The target is a putative restriction endonuclease domain-containing protein from Actinomycetes.

Target sequence: MTSLPDWMRPPRAEGWFAEDLDRLPEAPRHTELIDGALVFMMSPQRWWHGHLVTMLTVALMGQCPEGFKVGREMTVKLDSRNRPEPDLLVTDAPIDRDRTWLAAEEVTLAVEVVSPESAHRDRTVKLRKYAEAGIPHYWRIEDEDGHPVVHVYELDGPTRSYVPVGIFRGTLRRPVPFEIDLDLEQLVAGL

Starting minibinder: MLNVEVIIPKRMTPEQEERTVEILDELDEALERNDTSIDPEEYDKGFRELGGFRVIVTDDDDR

Backbone model:
């Protein structure tokens, strides 16, 4: 390219706002806004990542009670400068079928499946941002030689920060946000 | 495998934009070739020195 594309330039002096993502058709799919900066991948996603998200979606849908829904490919507006796209989310809010994003208050659980390049600084930033937005539950899933390792966090409401609950390998059992019993090895079976 | 995440800052000087274009072109070519000889630390250092555009580059074998 001979110059920076226009869509890569913020439309105003203050930079990007969360609503700007609705008007960026030239940006790659899954572009996020983090602290006013656009974040996207140039490389394709790995099969392990996509397959794990699929299997986790199915497992959680099979275990969730009436009123809970599992979503994918939905950005969550945390504030005016932050609109990430968790790999998977759980909501118990009524969601109109034409919605293209969720408010933070509508999200019960956000799940991030970490890829090598996304693991760096954004790992700590998203942990803080989801908690500050009041999302009750956060899972970060790491690839440990093909095995899912789930770091589970729970919101401390008064501080708006996450408390680590545990690191789960093999089996993840939790009573919240609903009764969950996952065979983590089954999620990646055959990989 | 070369994995690339791009972070576009909210502001850039003309000099930072020019450098960003150079980096994006280099990375696009490297991705087409799957060129794992690229040093990820060179790109992260370049971002800090430019005060703007950031690229996070990893190799699956760096784990």
């Amino acid at each position: 390219m001979t110059s920076l594309p226009d869509w890569m330039r913020p439309p105003r002096a203050e930079g990007w706002f969360a609503e700007d993502l609705d008007r960026l058709p030239e940006a790659p799919r899954h572009t996020e806004l983090i602290d006013g900066a656009l974040v996207f991948m140039m490389s394709p996603q790995r099969w392990w990542h996509g397959h794990l998200v699929t299997m986790l979606t199915v497992a959680l849908m099979g275990q969730c009670p009436e009123g809970f829904k599992v979503g994918r490919e939905m950005t969550v507006k945390l504030d005016s400068r932050n609109r990430p796209e968790p790999d998977l989310l759980v909501t118990d809010a009524p969601i109109d079928r034409d919605r293209t994003w969720l408010a933070a208050e509508e999200v019960t659980l956000a799940v991030e499946v970490v890829s090598p390049e996304s693991a760096h600084r954004d790992r700590t930033v998203k942990l803080r941002k989801y908690a500050e937005a009041g999302i009750p539950h956060y899972w970060r899933i790491e690839d440990e030689d093909g095995h899912p390792v789930v770091h589970v966090y729970e919101l401390d409401g008064p501080t708006r920060s996450y408390v680590p609950v545990g690191i789960f390998r093999g089996t993840l059992r939790r009573p919240v946000p609903f009764e969950i019993d996952l065979d983590l090895e089954q999620l990646v079976a055959g990989l | 495998m070369l994995n690339v995440e791009v972070i576009i800052p909210k502001r850039m000087t003309p000099e930072q934009e020019e450098r960003t274009v150079e980096i994006l072109d280099e990375l696009d070519e490297a991705l087409e070739r799957n060129d794992t000889s690229i040093d990820p630390e060179e790109y992260d250092k370049g971002f800090r020195e430019l005060g703007g555009f950031r690229v996070i580059v990893t190799d699956d074998d760096d784990r």

All structures here, and all verdicts on whether an edit helps, hurts or leaves binding alone, are computed rather than measured.

The first variant changes the binder's isoleucine 8 to glutamate and aspartate 25 to serine. Ile8, on the first strand, nestles against the target's Met8, Trp16 and Phe40 and pairs backbones with its Leu38, while Asp25, on the first helix, hydrogen-bonds to the backbone of target Met1. Predicted affinity falls sharply, and the binder can no longer be placed reliably. A charge in a greasy patch is the likely problem, though the serine may contribute.

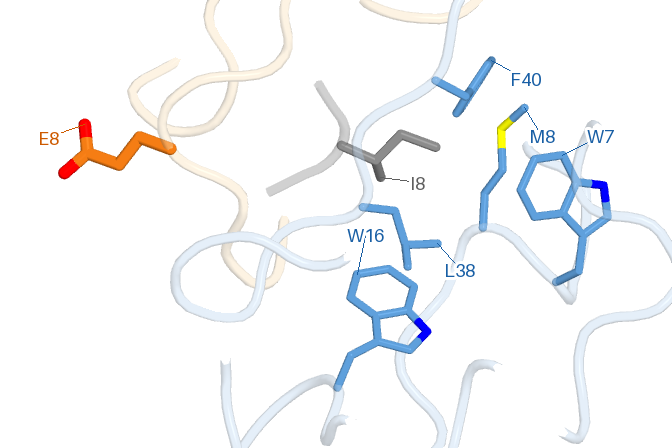
Isoleucine 8 to glutamate, laid onto the earlier design's pose, with the old side chain gray, the new one orange and target residues, including Met8, Trp16 and Phe40, blue. Dashes in these pictures mark polar contacts in a single prediction; some don't hold up in repeat predictions, and the text doesn't count them.

With the starting design still the baseline, the next variant takes leucine 24 to tyrosine, arginine 54 to alanine and aspartate 60 to isoleucine. Leu24 rests on the target's Met1 and Met8, Arg54 has no lasting contact, and Asp60 grazes target Arg46. Computed binding is about the same, so the edits are dropped. The tyrosine extends to the target's Phe40 and Met42, but the added contact brings no net benefit in this combination.

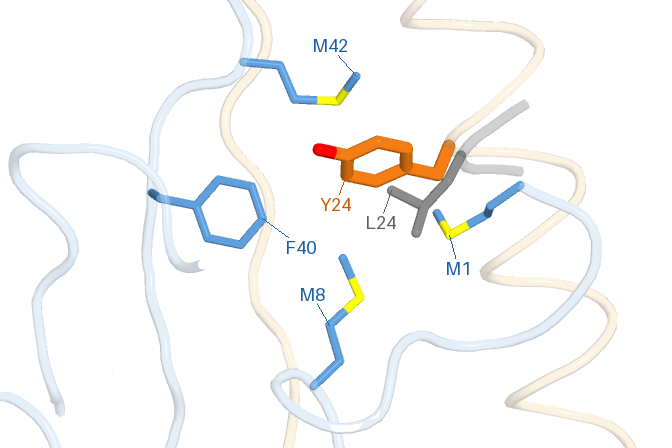
Leucine 24 to tyrosine, beside the target's Met1, Met8, Phe40 and Met42.

Next come proline 9 to glycine and valine 21 to alanine. Pro9, in the loop after the first strand, brushes the target's Trp16 and Ala37, and the helical Val21 leans on its Met1, Ser3 and Leu4. The pair is predicted to boost binding greatly and becomes the baseline. Ala21 now meets the target's Thr2 and Ser3, and binder Arg11 settles against the target loop at Pro10, Arg12 and Ala13. Glycine may free the binder's loop to fit better, and alanine suits a helix, but neither edit can be credited alone.

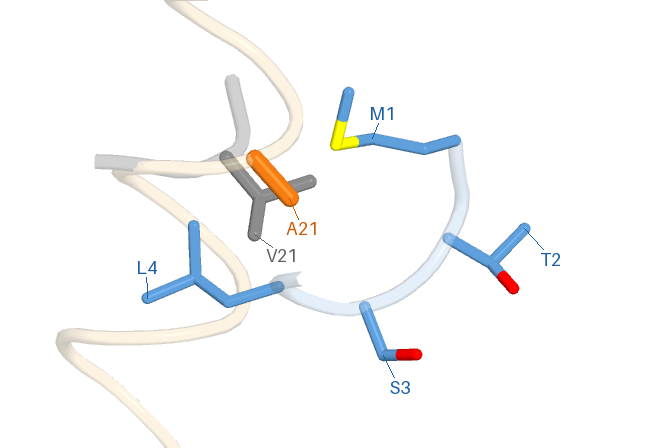
Valine 21 to alanine, with the target's Met1 through Leu4.

Another variant combines methionine 1 to phenylalanine, methionine 12 to tryptophan and threonine 58 to tyrosine. Binder Met1 skims the target's Pro44 and Arg46, Met12 skims its Leu4, and Thr58, on the second strand, sits against its Pro116 and Glu117. The predicted effect is strongly negative. Trp12 presses on target Leu4, but Phe1 finds no stable partner, Tyr58 only grazes target Glu117, and binder Arg11 loses part of its grip. The large rings may be hard to accommodate.

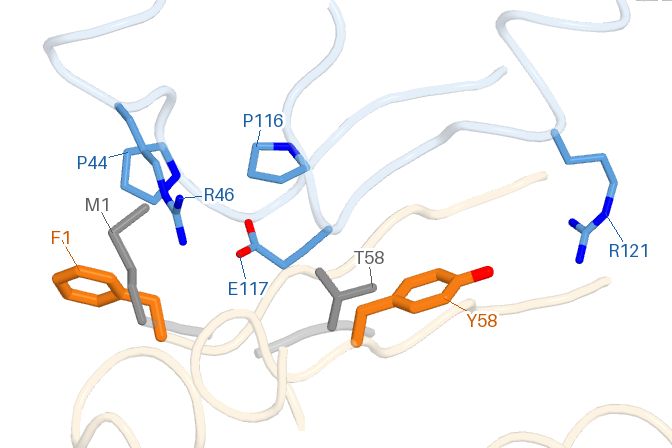
Threonine 58 to tyrosine and methionine 1 to phenylalanine, near the target's Pro44, Arg46, Pro116 and Glu117.

Isoleucine 8 to phenylalanine is tried with threonine 20 to tyrosine and aspartate 25 to tyrosine. In the baseline, Ile8 lies among the target's Met8, Pro10, Trp16 and Phe40, Thr20 touches its Leu4, and Asp25 just reaches its Thr2. Computed binding goes down steeply. Phe8 stays in the hydrophobic patch and Tyr20 stays on target Leu4, but Tyr25 has no lasting partner and binder Ile56 leaves target Glu117. Extra bulk may shift the binder even where the chemistry matches.

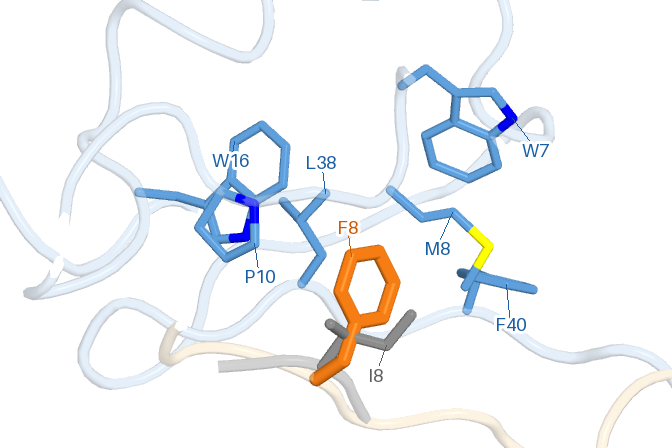
Isoleucine 8 to phenylalanine, among the target's Trp7, Met8, Trp16, Leu38 and Phe40.

In the binder's loop, glycine 9 to glutamate comes with lysine 10 to arginine. Both old residues make only glancing contacts, Gly9 around the target's Trp16 and Ala37, and Lys10 with its Pro10 and Ala13. Predicted affinity holds roughly steady, and the baseline stays. Glu9 rests on target Ala37, while Arg10 touches as lightly as the lysine did. Glycine therefore seems not to be essential at position 9.

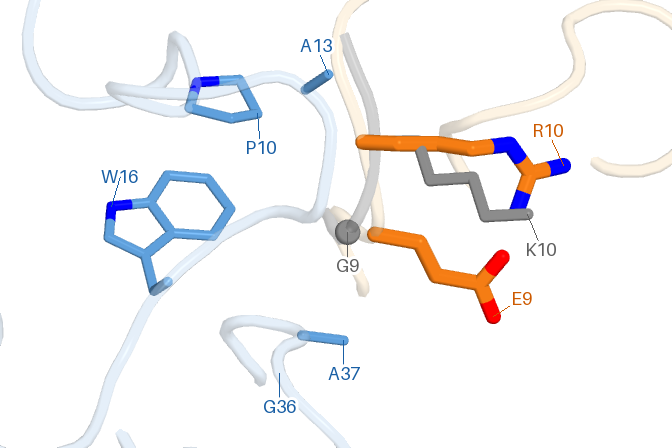
Glycine 9 to glutamate and lysine 10 to arginine, by the target's Pro10, Ala13, Trp16 and Ala37.

Glycine 9 to glutamate appears again, now with leucine 2 to tyrosine and glutamate 17 to leucine. Like Gly9, Leu2 makes only faint contact, with target Ser43, whereas the helical Glu17 lies against the target's Leu4 and Arg9 and forms a salt bridge with that arginine. This variant is far less likely to bind, by the model, and has no dependable placement. Since Glu9 was tolerated before, suspicion falls on the new tyrosine or the missing charge at position 17.

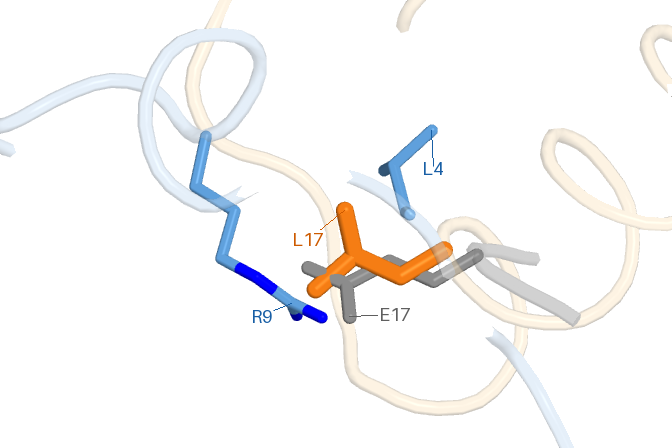
Glutamate 17 to leucine, with the target's Leu4 and Arg9.

The following variant changes glutamate 17 to methionine and aspartate 28 to asparagine. Glu17 is the partner of target Arg9, and Asp28, farther along the helix, brushes target Met42. The edits are predicted to diminish binding. Met17 still touches the target's Leu4 and Arg9, and Asn28 closes in on its Met42, but the salt bridge is gone. Packing alone probably cannot replace the attraction between opposite charges.

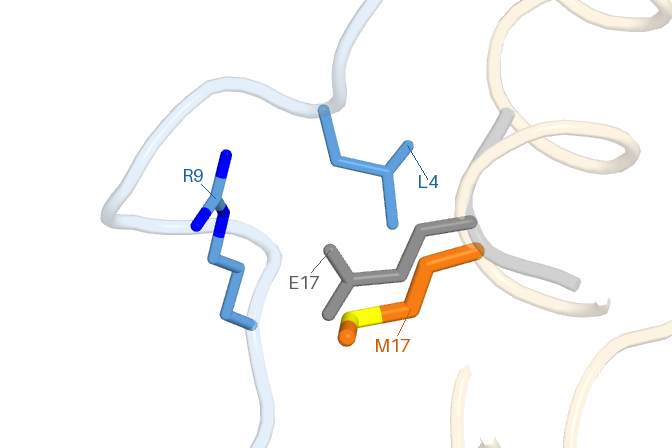
Glutamate 17 to methionine, next to the target's Leu4 and Arg9.

Glutamate 5 to leucine is then paired with glycine 9 to glutamate. Glu5, on the first strand, contacts the target's Val39 and Glu117 and forms a salt bridge with its Arg121, while Gly9 only skims the surface. Computed binding hardly moves, and neither edit is kept. Leu5 lies across the target's Val39, Phe40, Met41 and Glu117, and Glu9 again meets its Ala37. Here, hydrophobic contact may make up for a lost salt bridge.

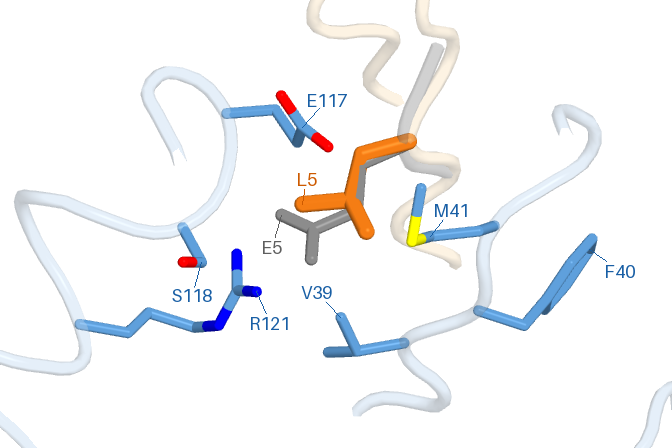
Glutamate 5 to leucine, near the target's Val39, Met41, Glu117 and Arg121.

A further variant takes arginine 11 to leucine, glutamate 17 to histidine and arginine 63 to tyrosine. Arg11 lies along the target's Pro10, Arg12 and Ala13, Glu17 pairs with its Arg9, and the terminal Arg63 touches its Pro116 and pairs with its Asp143. Predicted affinity falls a long way. The replacements keep the packing, and His17 hydrogen-bonds to target Arg9. The salt bridges from positions 17 and 63 disappear, however, which plausibly contributes to the drop.

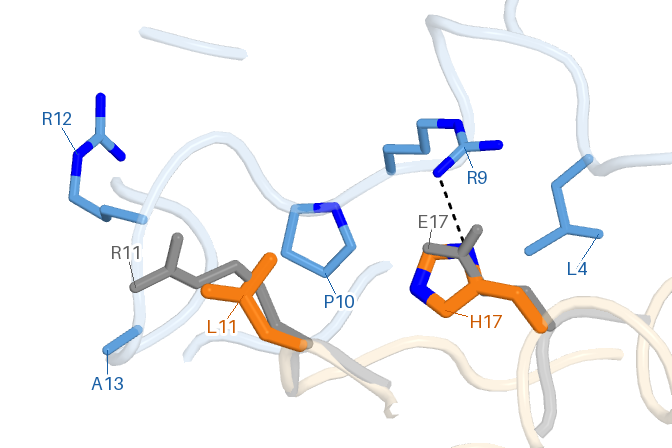
Arginine 11 to leucine and glutamate 17 to histidine, with the target's Leu4, Arg9, Pro10, Arg12 and Ala13.

Glutamate 5 to glycine and glutamate 17 to glutamine alter the binder's partners for target Arg121 and Arg9, respectively. The predicted effect is negative and large. Gly5 scarcely reaches the target, Gln17 offers target Arg9 a neutral hydrogen bond, and binder Arg11 loosens. Unlike leucine, glycine supplies no packing in exchange for the charge, and it tends to destabilize strands, so both edits may carry a cost.

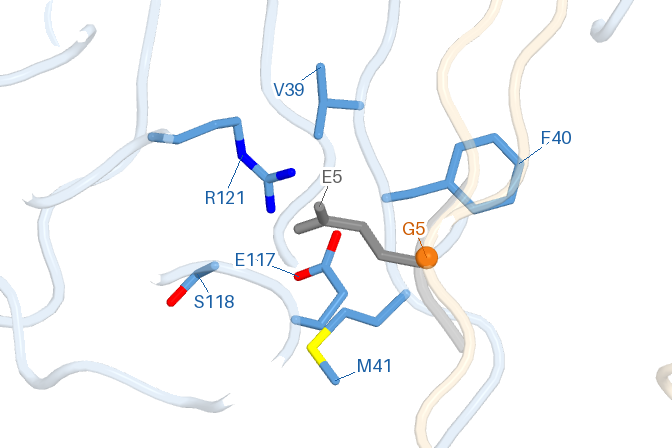
Glutamate 5 to glycine, by the target's Val39, Phe40, Met41, Glu117 and Arg121.

Valine 4 to leucine comes with aspartate 25 to serine. Val4, on the first strand, rests on target Met42 and uses its backbone to hydrogen-bond with that residue and the neighboring Ser43, while Asp25 grazes target Thr2. Computed binding goes down markedly. Leu4 retains backbone bonding but loses the packing on target Met42, and Ser25 gains a hydrogen bond to target Met1. Valine's compact, strand-friendly shape may be what is missed, although Ser25 was also in an earlier losing variant.

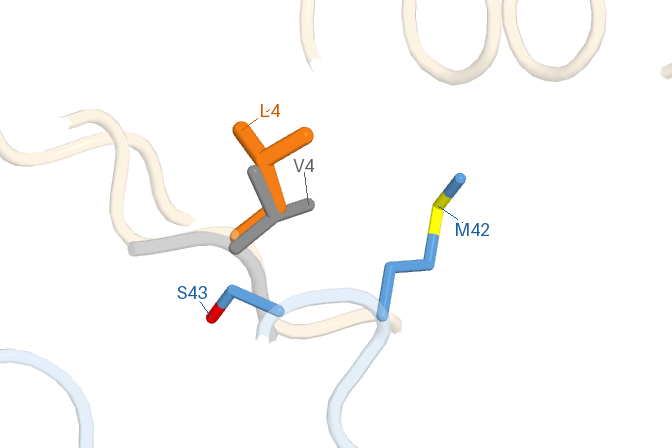
Valine 4 to leucine, beside the target's Met42 and Ser43.

The next edits are glutamate 5 to methionine, threonine 20 to alanine and aspartate 25 to glutamate. Glu5 spans the target's Val39, Glu117 and Arg121, Thr20 touches its Leu4, and Asp25 brushes its Thr2. Predicted affinity rises, and this variant is the new baseline. Met5 lies against the target's Val39, Met41, Glu117 and Arg121, Glu25 hydrogen-bonds to the backbone of its Met1, and Ala20 eases off its Leu4. Binder Arg11 also gains a backbone hydrogen bond with target Ala13. Methionine's flexible packing and glutamate's longer reach are plausible reasons, though the edits cannot be separated.

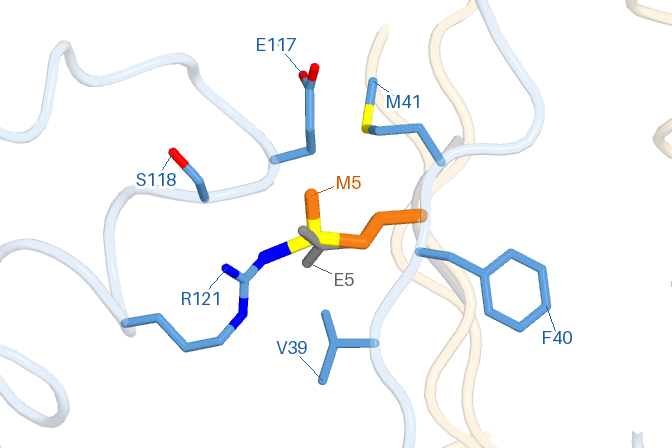
Glutamate 5 to methionine, among the target's Val39, Met41, Glu117 and Arg121.

On this baseline, a variant changes asparagine 3 to serine, leucine 24 to phenylalanine and valine 55 to asparagine. Asn3 hydrogen-bonds to target Arg46 and touches target Glu117, Leu24 rests on target Met8, and Val55, on the second strand, has no regular target partner. The model makes binding much less likely. Ser3 and Asn55 hydrogen-bond to target Glu117, and Phe24 adds the target's Phe40 and Met42, but binder Thr58 and Arg11 lose contacts. A polar residue at position 55 might also unsettle the binder's own fold.

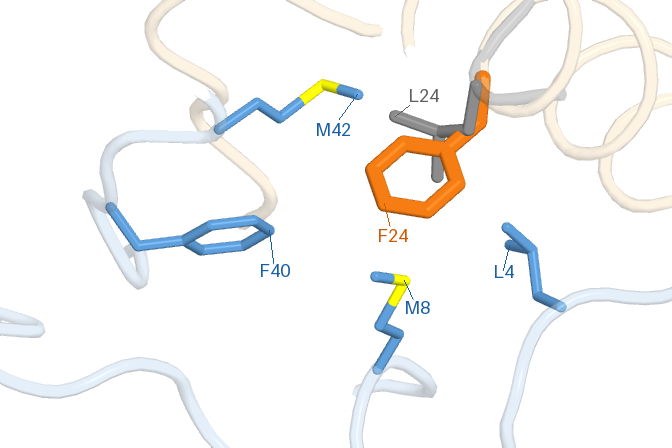
Leucine 24 to phenylalanine, with the target's Leu4, Met8, Phe40 and Met42.

Leucine 24 to phenylalanine and valine 55 to asparagine are also tried with aspartate 44 to alanine, on the second helix. Of the old residues, only Leu24 consistently touches the target, at Met8. The combination is predicted to diminish binding severely, and no trustworthy arrangement emerges. The edits shared with the previous variant are the natural suspects. Because tyrosine was tolerated at position 24 on an earlier baseline, Asn55 seems the likelier cause.

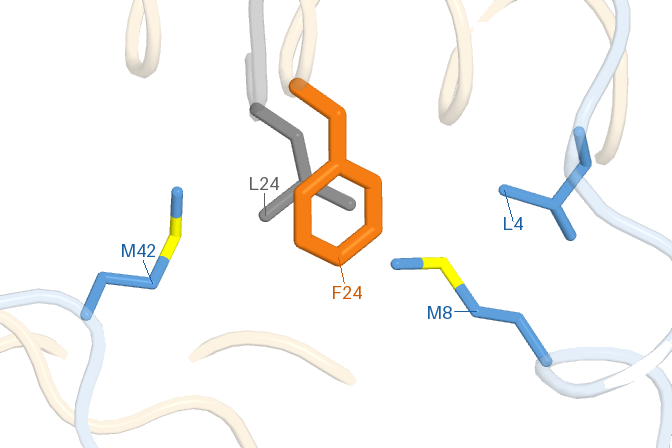
Leucine 24 to phenylalanine, near the target's Leu4, Met8 and Met42.

Another variant pairs valine 4 to alanine with glycine 52 to isoleucine. Val4 sits on target Met42, while Gly52 occupies a loop with no stable target contact. Computed binding goes down sharply. Ala4 keeps its backbone hydrogen bonds but, like leucine, fails to pack against target Met42, and binder Asn3 lets go of target Arg46. This suggests a need for valine's particular shape, though isoleucine may also strain the binder's loop.

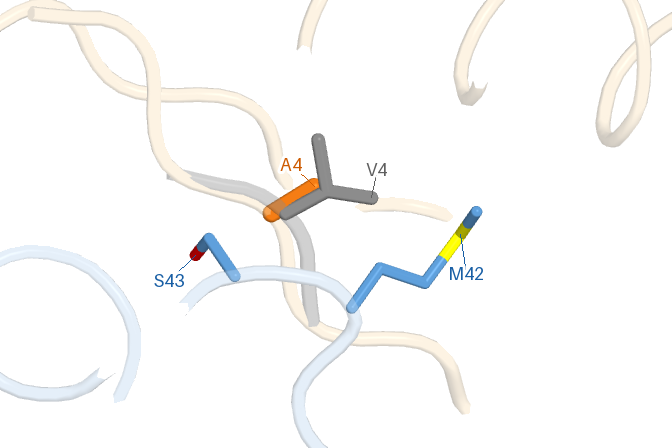
Valine 4 to alanine, next to the target's Met42 and Ser43.

The best design overall carries glutamate 5 to methionine, proline 9 to glycine, threonine 20 to alanine, valine 21 to alanine and aspartate 25 to glutamate. Its predicted binding is far better than the starting design's, and its interface is modelled with confidence.

Final minibinder: MLNVMVIIGKRMTPEQEERAAEILEELDEALERNDTSIDPEEYDKGFRELGGFRVIVTDDDDR

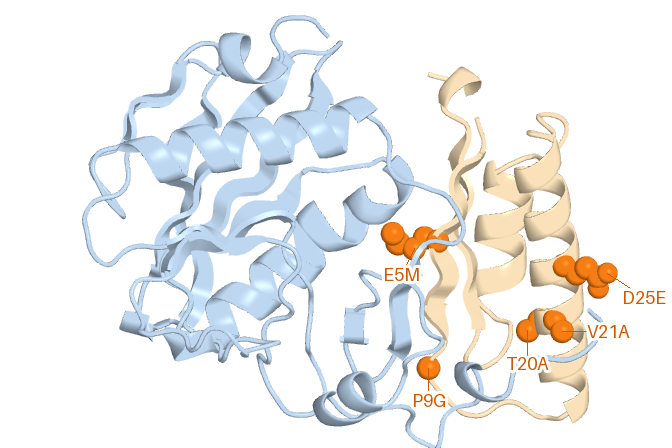
The whole final complex, with the target pale blue, the binder pale orange and the side chains that differ from the start as orange spheres.

The predictions favor a binder whose first strand pairs backbones with the target's Leu38, Phe40 and Met42 and presents branched hydrophobic side chains of modest size. Val4 and Val6 cover target Met42, and Ile8 fits among the target's Met8, Pro10, Trp16 and Phe40. Position 5 accepts glutamate or leucine, and in the best design a methionine reaches from the target's strand to its Glu117 and Arg121.

Around that strand, the predictions favor glutamate at position 17, facing target Arg9, since every variant replacing it fares worse, albeit always alongside other edits. The best design also has Arg11 along the target loop from Pro10 to Ala13, small residues at positions 9, 20 and 21, Glu25 reaching target Met1, and Ile56 and Thr58 against target Glu117.

The combined edits suggest avoiding a charge or a ring at position 8, a larger or smaller residue at position 4, glycine at position 5, asparagine at position 55, and several new aromatics at once. In these models, extra contacts seldom make up for disturbing the ones that already fit.